# A minibinder against a translational machinery protein from Massilia eurypsychrophila

The binder covers a patch of this translational machinery protein where a helix lies beside a strand and its flanking loops. The surface mixes small hydrophobic and hydroxyl-bearing side chains with charged groups and exposed backbone.

Target sequence: MSFNNAVVWIDHTKAQVIHFNADAADSESMKTHSTHPHPHQRHGDTHANEDDNTRFFDDIAAALTDAQQILVVGPAQEKTVFVSHLTATMPALAEKIKAVETVDHPSNGELLAHARKYFVSAGGLR

Starting binder, 63 residues: PPLGYGYTEDDQNADEYAMLLVELVVLRRRFPNPGDAAAEYRRLRREIPIYMRLFEAARRRNQ

Modelled complex:
């Protein structure tokens, strides 16, 4: 089933993606657990941290690929970094972002209700 | 207004900055000449300087 709309809530450890239309919704969660800080003293390389964030963001992007309208939310800076990543790496997907909002830890039901209300107000919920 | 509107000024500035990045992508498609898109992006950044300063200051504080 293909959904036109998506909302993603992102913090420093996880993302919640909900695909929805007026009638139905389907949600999925993603966590980043592939990150191991390798604190080798001789090798103060932090590339692993950036690569792990990139993998996390790419997983989120893959979950959003079929959406035509996207709302990006979260409590802190990860939503901004995610949007920056998409504009650099996947501009066609980034164009579908309709808003970025600060949202503190909603329940799954709260997130869906907010996203539906947003797109009803914007005239785009199908 | 969307949820989260009116949190802190820093939150609002960061969210608007993220949308400026999206708008730049849209502007590049609307203005295929790269010079016109770049000029529009520079105009936006000049005219909304306060949240750019706050965003950069927050990045420096995060060390």
């Amino acid at each position: 089933m293909s959904f036109n709309n998506a909302v993603v809530w992102i913090d420093h450890t996880k993302a919640q993606v909900i695909h929805f239309n007026a009638d139905a919704a389907d949600s999925e969660s993603m966590k980043t657990h592939s990150t191991h800080p390798h604190p080798h003293q001789r090798h103060g390389d932090t590339h692993a941290n950036e690569d792990d964030n990139t993998r996390f963001f790419d997983d989120i992007a893959a979950a959003l690929t079929d959406a035509q309208q996207i709302l990006v939310v979260g409590p802190a800076q990860e939503k901004t970094v995610f949007v920056s990543h998409l504009t650099a790496t996947m501009p066609a997907l980034a164009e579908k972002i309709k808003a970025v909002e600060t949202v503190d830890h909603p329940s799954n039901g709260e997130l869906l209700a907010h996203a539906r209300k947003y797109f009803v107000s914007a005239g785009g919920l199908r | 207004p969307p949820l989260g509107y009116g949190y802190t000024e820093d939150d609002q500035n960061a969210d608007e900055y993220a949308m400026l990045l999206v708008e730049l992508v849209v502007l590049r498609r609307r203005f295929p000449n790269p010079g016109d898109a770049a000029a529009e992006y520079r105009r936006l950044r000049r005219e909304i300087p306060i949240y750019m300063r706050l965003f950069e200051a927050a990045r420096r504080r995060n060390q």

The binder's first helix supplies most of the starting interface. Its middle rests on target Thr80, Val83, Ile97 and Val100, between salt bridges to target Lys79 and Glu95.

All structures and outcomes are computed rather than measured, with each effect drawn from comparing predicted interfaces. Every variant is made from the template, meaning the best design so far.

## The first helix and the loop before it

The L3K and Y17R variant, set against the template, is predicted to be a far weaker binder. In the template, loop residue Leu3 grazes target Val103 and His114, while helix residue Tyr17 lies against target Thr80. The variant has no reliable placement on the target. Its added positive charges may be unwelcome, but their effects cannot be separated.

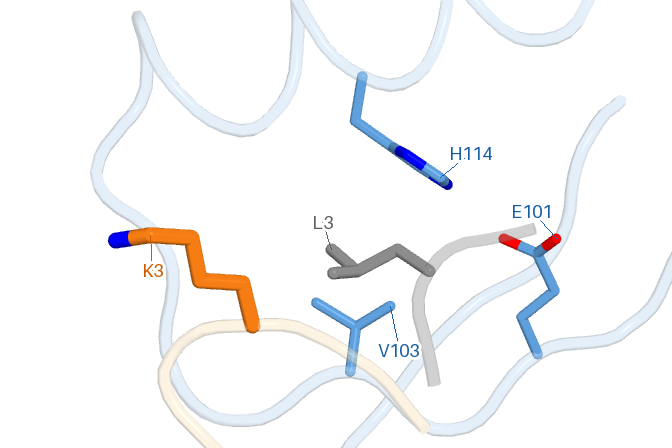
L3K laid onto the template's pose near target Glu101, Val103 and His114, with the old side chain gray, the new one orange and target residues blue. Dashes in these pictures mark polar contacts in a single prediction; the description keeps to bonds found in a majority of the models.

Carrying M19I and R29A, the modelled complex appears far less stable than the template. Binder Met19 originally spans target Lys98, Ala99 and Val100, and binder Arg29 pairs with target Glu95. The new contacts are uncertain, but alanine cannot form that salt bridge, and isoleucine may lack the reach to cover the strand.

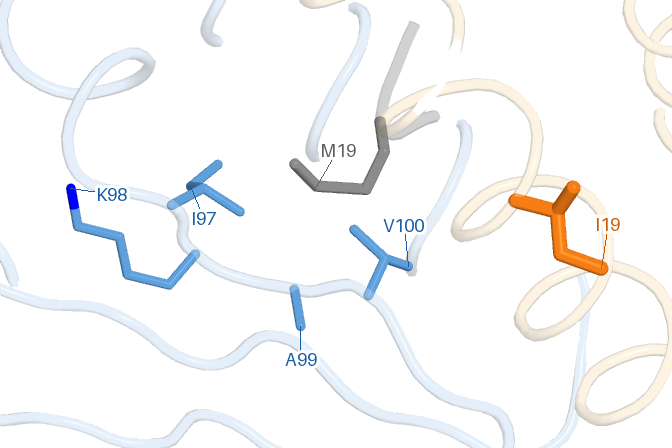
M19I laid onto the template's pose beside target Ile97, Lys98, Ala99 and Val100.

For D15W with A18T, the prediction against the template is far worse. Binder Asp15 forms a salt bridge with target Lys79 and hydrogen bonds with target Thr102, including its backbone. Binder Ala18 nestles among target Thr80, Val83 and Val100. No dependable pose emerges, plausibly because tryptophan dismantles the polar network or threonine crowds a close fit.

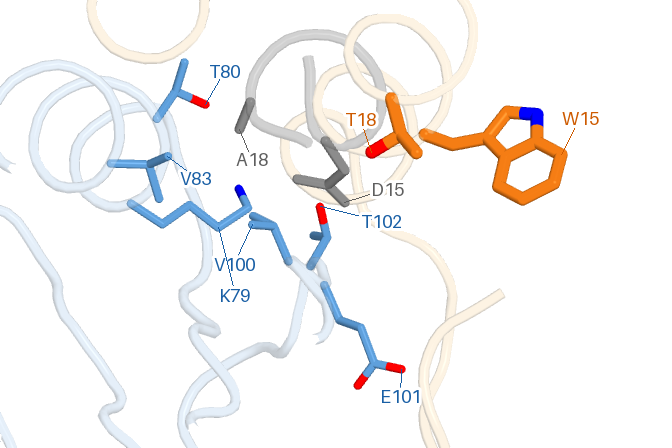
D15W and A18T laid onto the template's pose among target Lys79, Thr80, Val83, Val100 and Thr102.

The V25I and R29E variant is expected to bind more weakly than the template. Binder Val25 meets target Thr87, Pro91 and Glu95; isoleucine adds bulk there, while glutamate turns Glu95's partner into a like charge. Repulsion is plausible, but the pose is unresolved, and the contacts do not explain why this loss is milder than that of the pair containing R29A.

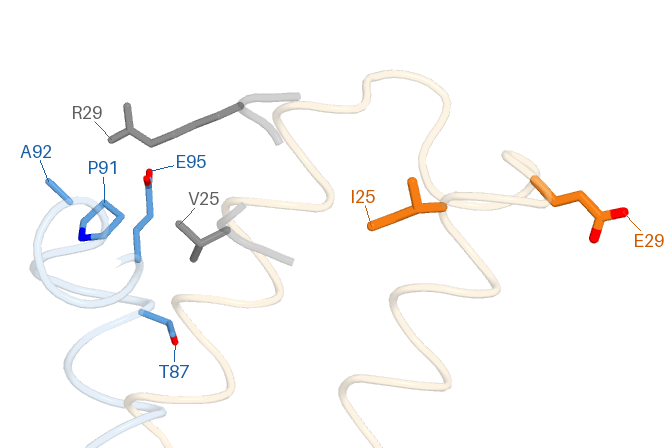
V25I and R29E laid onto the template's pose near target Thr87, Pro91 and Glu95.

With P2V and L21F, the predicted complex looks much less stable than the template. Binder Pro2, in the opening loop, has no consistent partner, whereas binder Leu21 rests on target Ser84. A bulkier ring or a looser loop could be responsible, though the variant's position is too uncertain to tell.

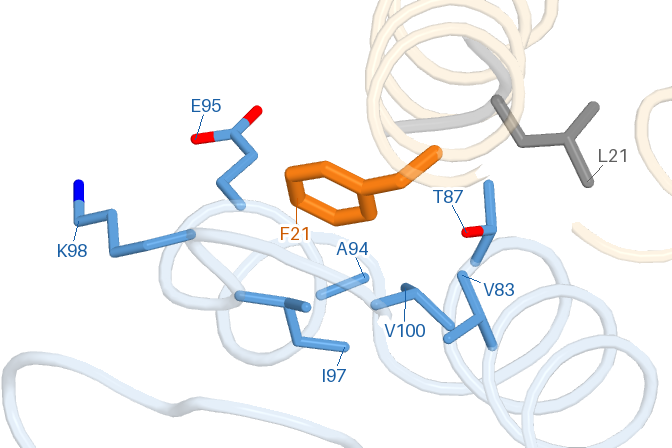
L21F with target Val83, Thr87, Ile97 and Val100 among the residues shown.

D11Y with M19L scores far worse than the template in the prediction. Binder Asp11 sits against target Thr102, and binder Met19 lies along the same strand. No convincing arrangement is found for the variant. Tyrosine may be too large, or branched leucine may follow the strand less well than flexible methionine.

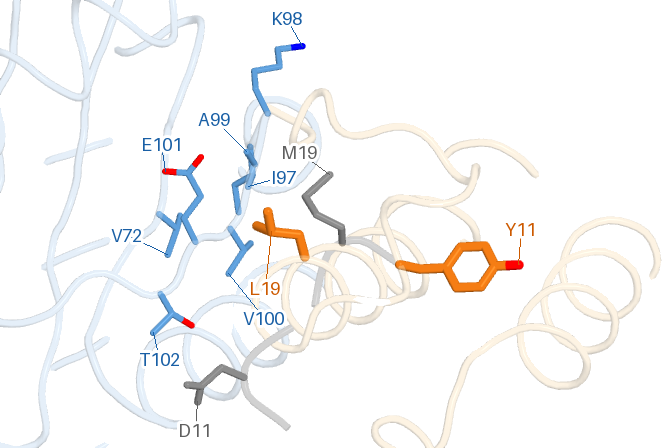
M19L and D11Y laid onto the template's pose along target Ile97 to Thr102.

The D11T and R29A variant is modelled as a much weaker binder than the template. It alters the side chain facing target Thr102 and again removes the salt bridge to target Glu95. Its placement is unreliable, but repeated losses are consistent with binder Arg29 securing this end of the helix.

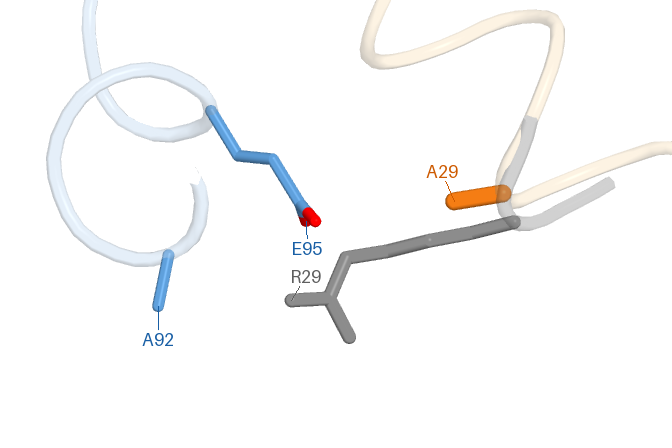
R29A laid onto the template's pose near target Ala92 and Glu95.

## The helix face around target Lys79 and Thr80

Carrying D15Q and V22A, the computed complex appears far less stable than the template. Glutamine can hydrogen-bond but lacks the charge that binder Asp15 offers target Lys79. Alanine shortens the side chain with which binder Val22 reaches target Ile97. Either loss could explain why no clear binding mode emerges.

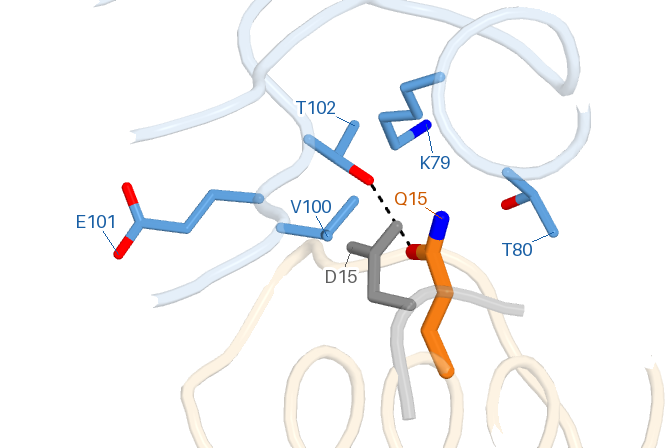
D15Q with target Lys79, Thr80, Val100, Glu101 and Thr102.

For D11M with A14L, the computed result is far worse than the template. Methionine replaces a short acid beside target Thr102, and leucine enlarges binder Ala14, which only brushes target Thr80. Both add hydrophobic bulk, but without a trustworthy pose the contacts cannot assign the blame.

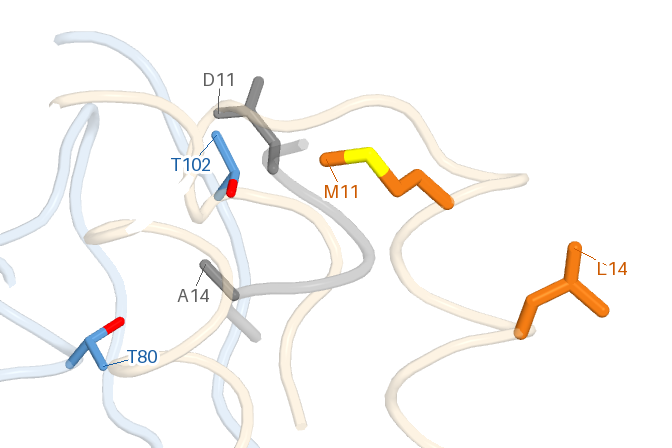
D11M and A14L laid onto the template's pose near target Thr80 and Thr102.

The Y17F and L21I variant is predicted to bind more weakly than the template. The ring over target Thr80 loses its hydroxyl, and the side chain on target Ser84 now branches closer to the backbone. Isoleucine may suit that helical position less well, although the new geometry is in doubt.

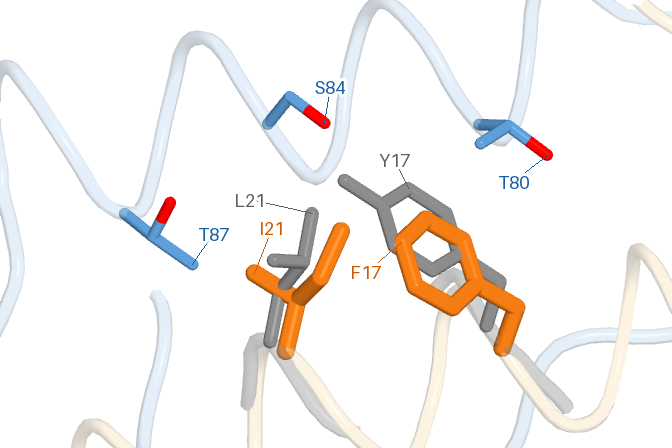
L21I and Y17F with target Thr80, Ser84 and Thr87.

With L3I and A18Q, the modelled complex looks much less stable than the template. Binder Leu3 is marginal to this interface, whereas binder Ala18 is central, against target Thr80, Val83 and Val100. The variant finds no definite seat, and crowding by the longer glutamine is a reasonable inference.

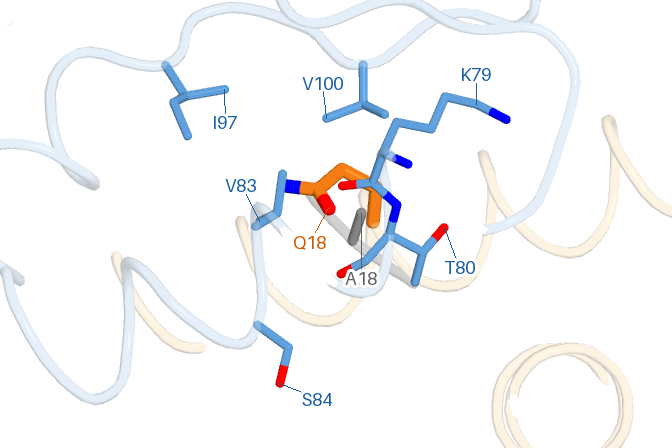
A18Q laid onto the template's pose among target Lys79, Thr80, Val83 and Val100.

For A14L with Y17F, the prediction against the template is far better. Binder Leu14 reaches target Gln77 and makes a backbone hydrogen bond to target Thr80, which binder Phe17 now only skims. Binder Leu21 also gains contact with target Thr87, and binder Phe55 with target Val81, suggesting a broader fit along the target helix. Each replacement appeared earlier in a losing pair, so either D11M and L21I were the liabilities or these two work best together. This variant becomes the template.

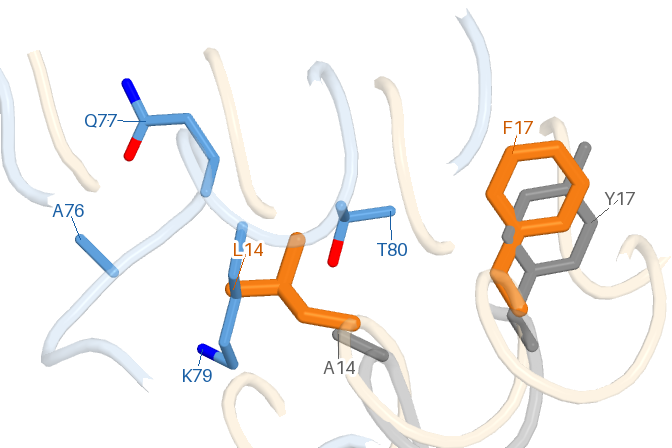
A14L and Y17F with target Ala76, Gln77, Lys79 and Thr80.

## Target Gln77 and the second helix

The L14T and A38P variant, set against the new template, is predicted to be a stronger binder. Binder Thr14 keeps leucine's contacts and adds a hydrogen bond to target Gln77, whose amide is a natural partner for a hydroxyl. Binder Phe17 settles onto target Thr80, binder Phe55 trades target Val81 for Gln77, and binder Leu21 leaves target Thr87. Position 38, in the binder's second helix, has no persistent target contact before or after. The new hydrogen bond is the likelier cause, though proline could act through the fold. Both replacements pass into the template.

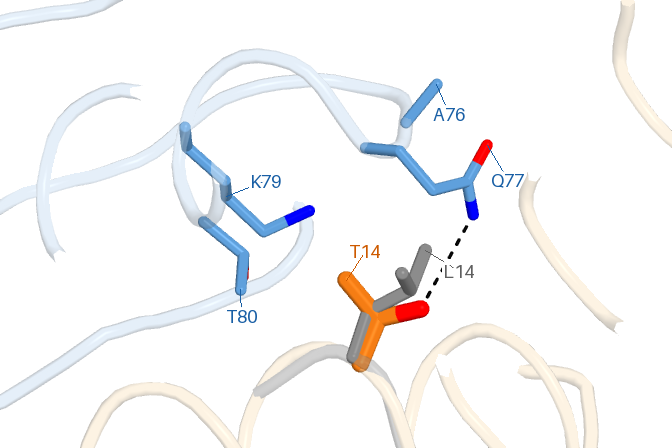
L14T with target Ala76, Gln77, Lys79 and Thr80.

## The interface centre and the opening loop

Carrying F17L and V22D, the predicted complex appears far less stable than the template. Leucine removes the ring lying on target Thr80, and aspartate puts a charge where valine met target Ile97. The pose becomes indeterminate. Stripping water from a carboxylate beside a hydrophobic side chain is costly and probably contributes.

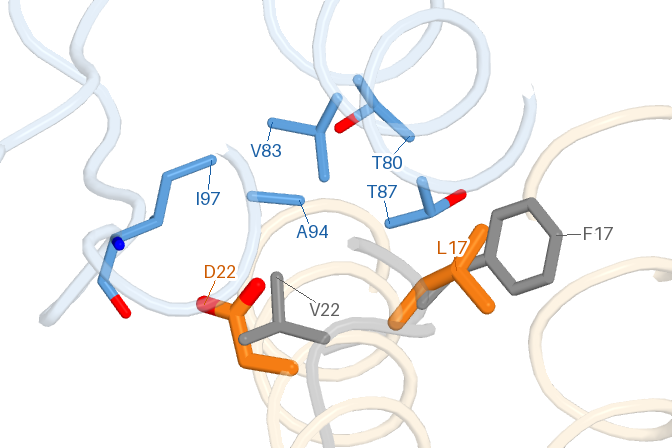
V22D and F17L laid onto the template's pose near target Thr80, Val83 and Ile97.

L3P with L21F comes out far worse than the template in the prediction. In this template, binder Leu3 lies against target Val103, Pro106, Glu110 and His114, and proline holds none of those contacts. Binder Phe21 keeps target Ser84 and adds Thr87, but binder Thr14 loses its hold on target Gln77. The added contact apparently cannot offset these losses.

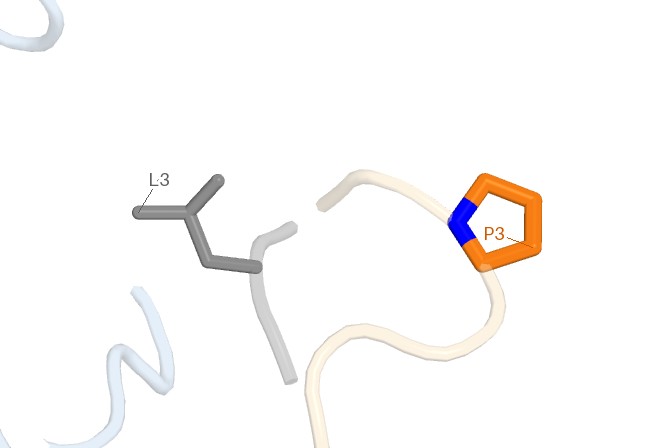
L3P with the old binder laid onto the new pose and no target residue close enough to draw.

The D11S and A18S variant is expected to bind more weakly than the template. Binder Ser11 still touches target Thr102, while binder Ser18 hydrogen-bonds to target Thr80 and retains Val83 and Val100. However, binder Thr14 again parts from target Gln77, suggesting that a new hydrogen bond can come at the cost of a more useful one nearby.

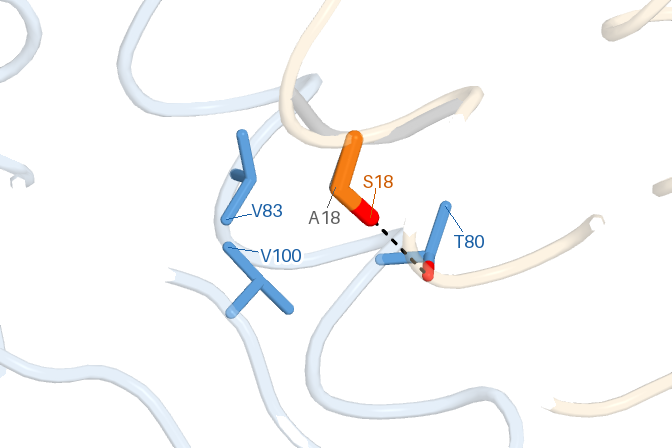
A18S with target Thr80, Val83 and Val100.

## The whole interface

The best design carries A14T, Y17F and A38P relative to the start, and is predicted to bind far better than it.

Final sequence: PPLGYGYTEDDQNTDEFAMLLVELVVLRRRFPNPGDAPAEYRRLRREIPIYMRLFEAARRRNQ

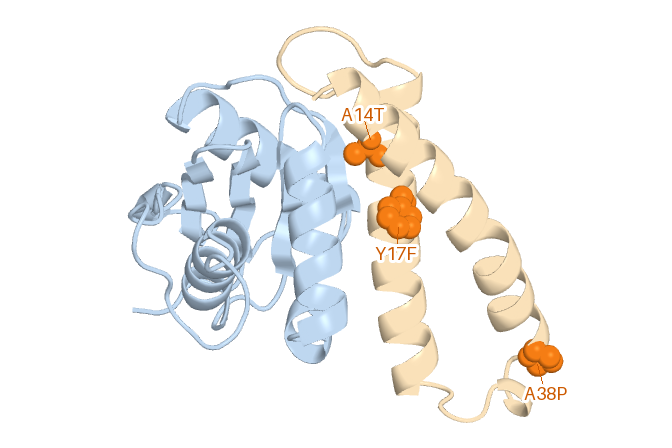
The final complex, with the target pale blue, the binder pale orange and side chains that differ from the start as orange spheres.

The predictions favor a helix with a compact hydrophobic centre and charged anchors on either side. Binder Ala18, Met19, Leu21, Val22 and Val25 cover the target's helix and strand, while binder Asp15 engages target Lys79 and Thr102, and binder Arg29 pairs with target Glu95. Toward target Gln77 and Thr80, the favored combination is a small hydrogen-bonding residue at binder position 14 and phenylalanine at 17. Binder Phe55, Arg59 and Asn62 also gather around that glutamine. Binder Tyr7 and Asp11 meet target Thr102, and binder Leu3 supplies a hydrophobic contact near target Pro106.

The predictions disfavor variants that remove either salt bridge, replace Asp11 or Met19, enlarge Ala18, reshape Leu21, shrink or charge Val22, or pull Thr14 away from target Gln77. Because every replacement was tested with a partner, these preferences for single positions remain inferences.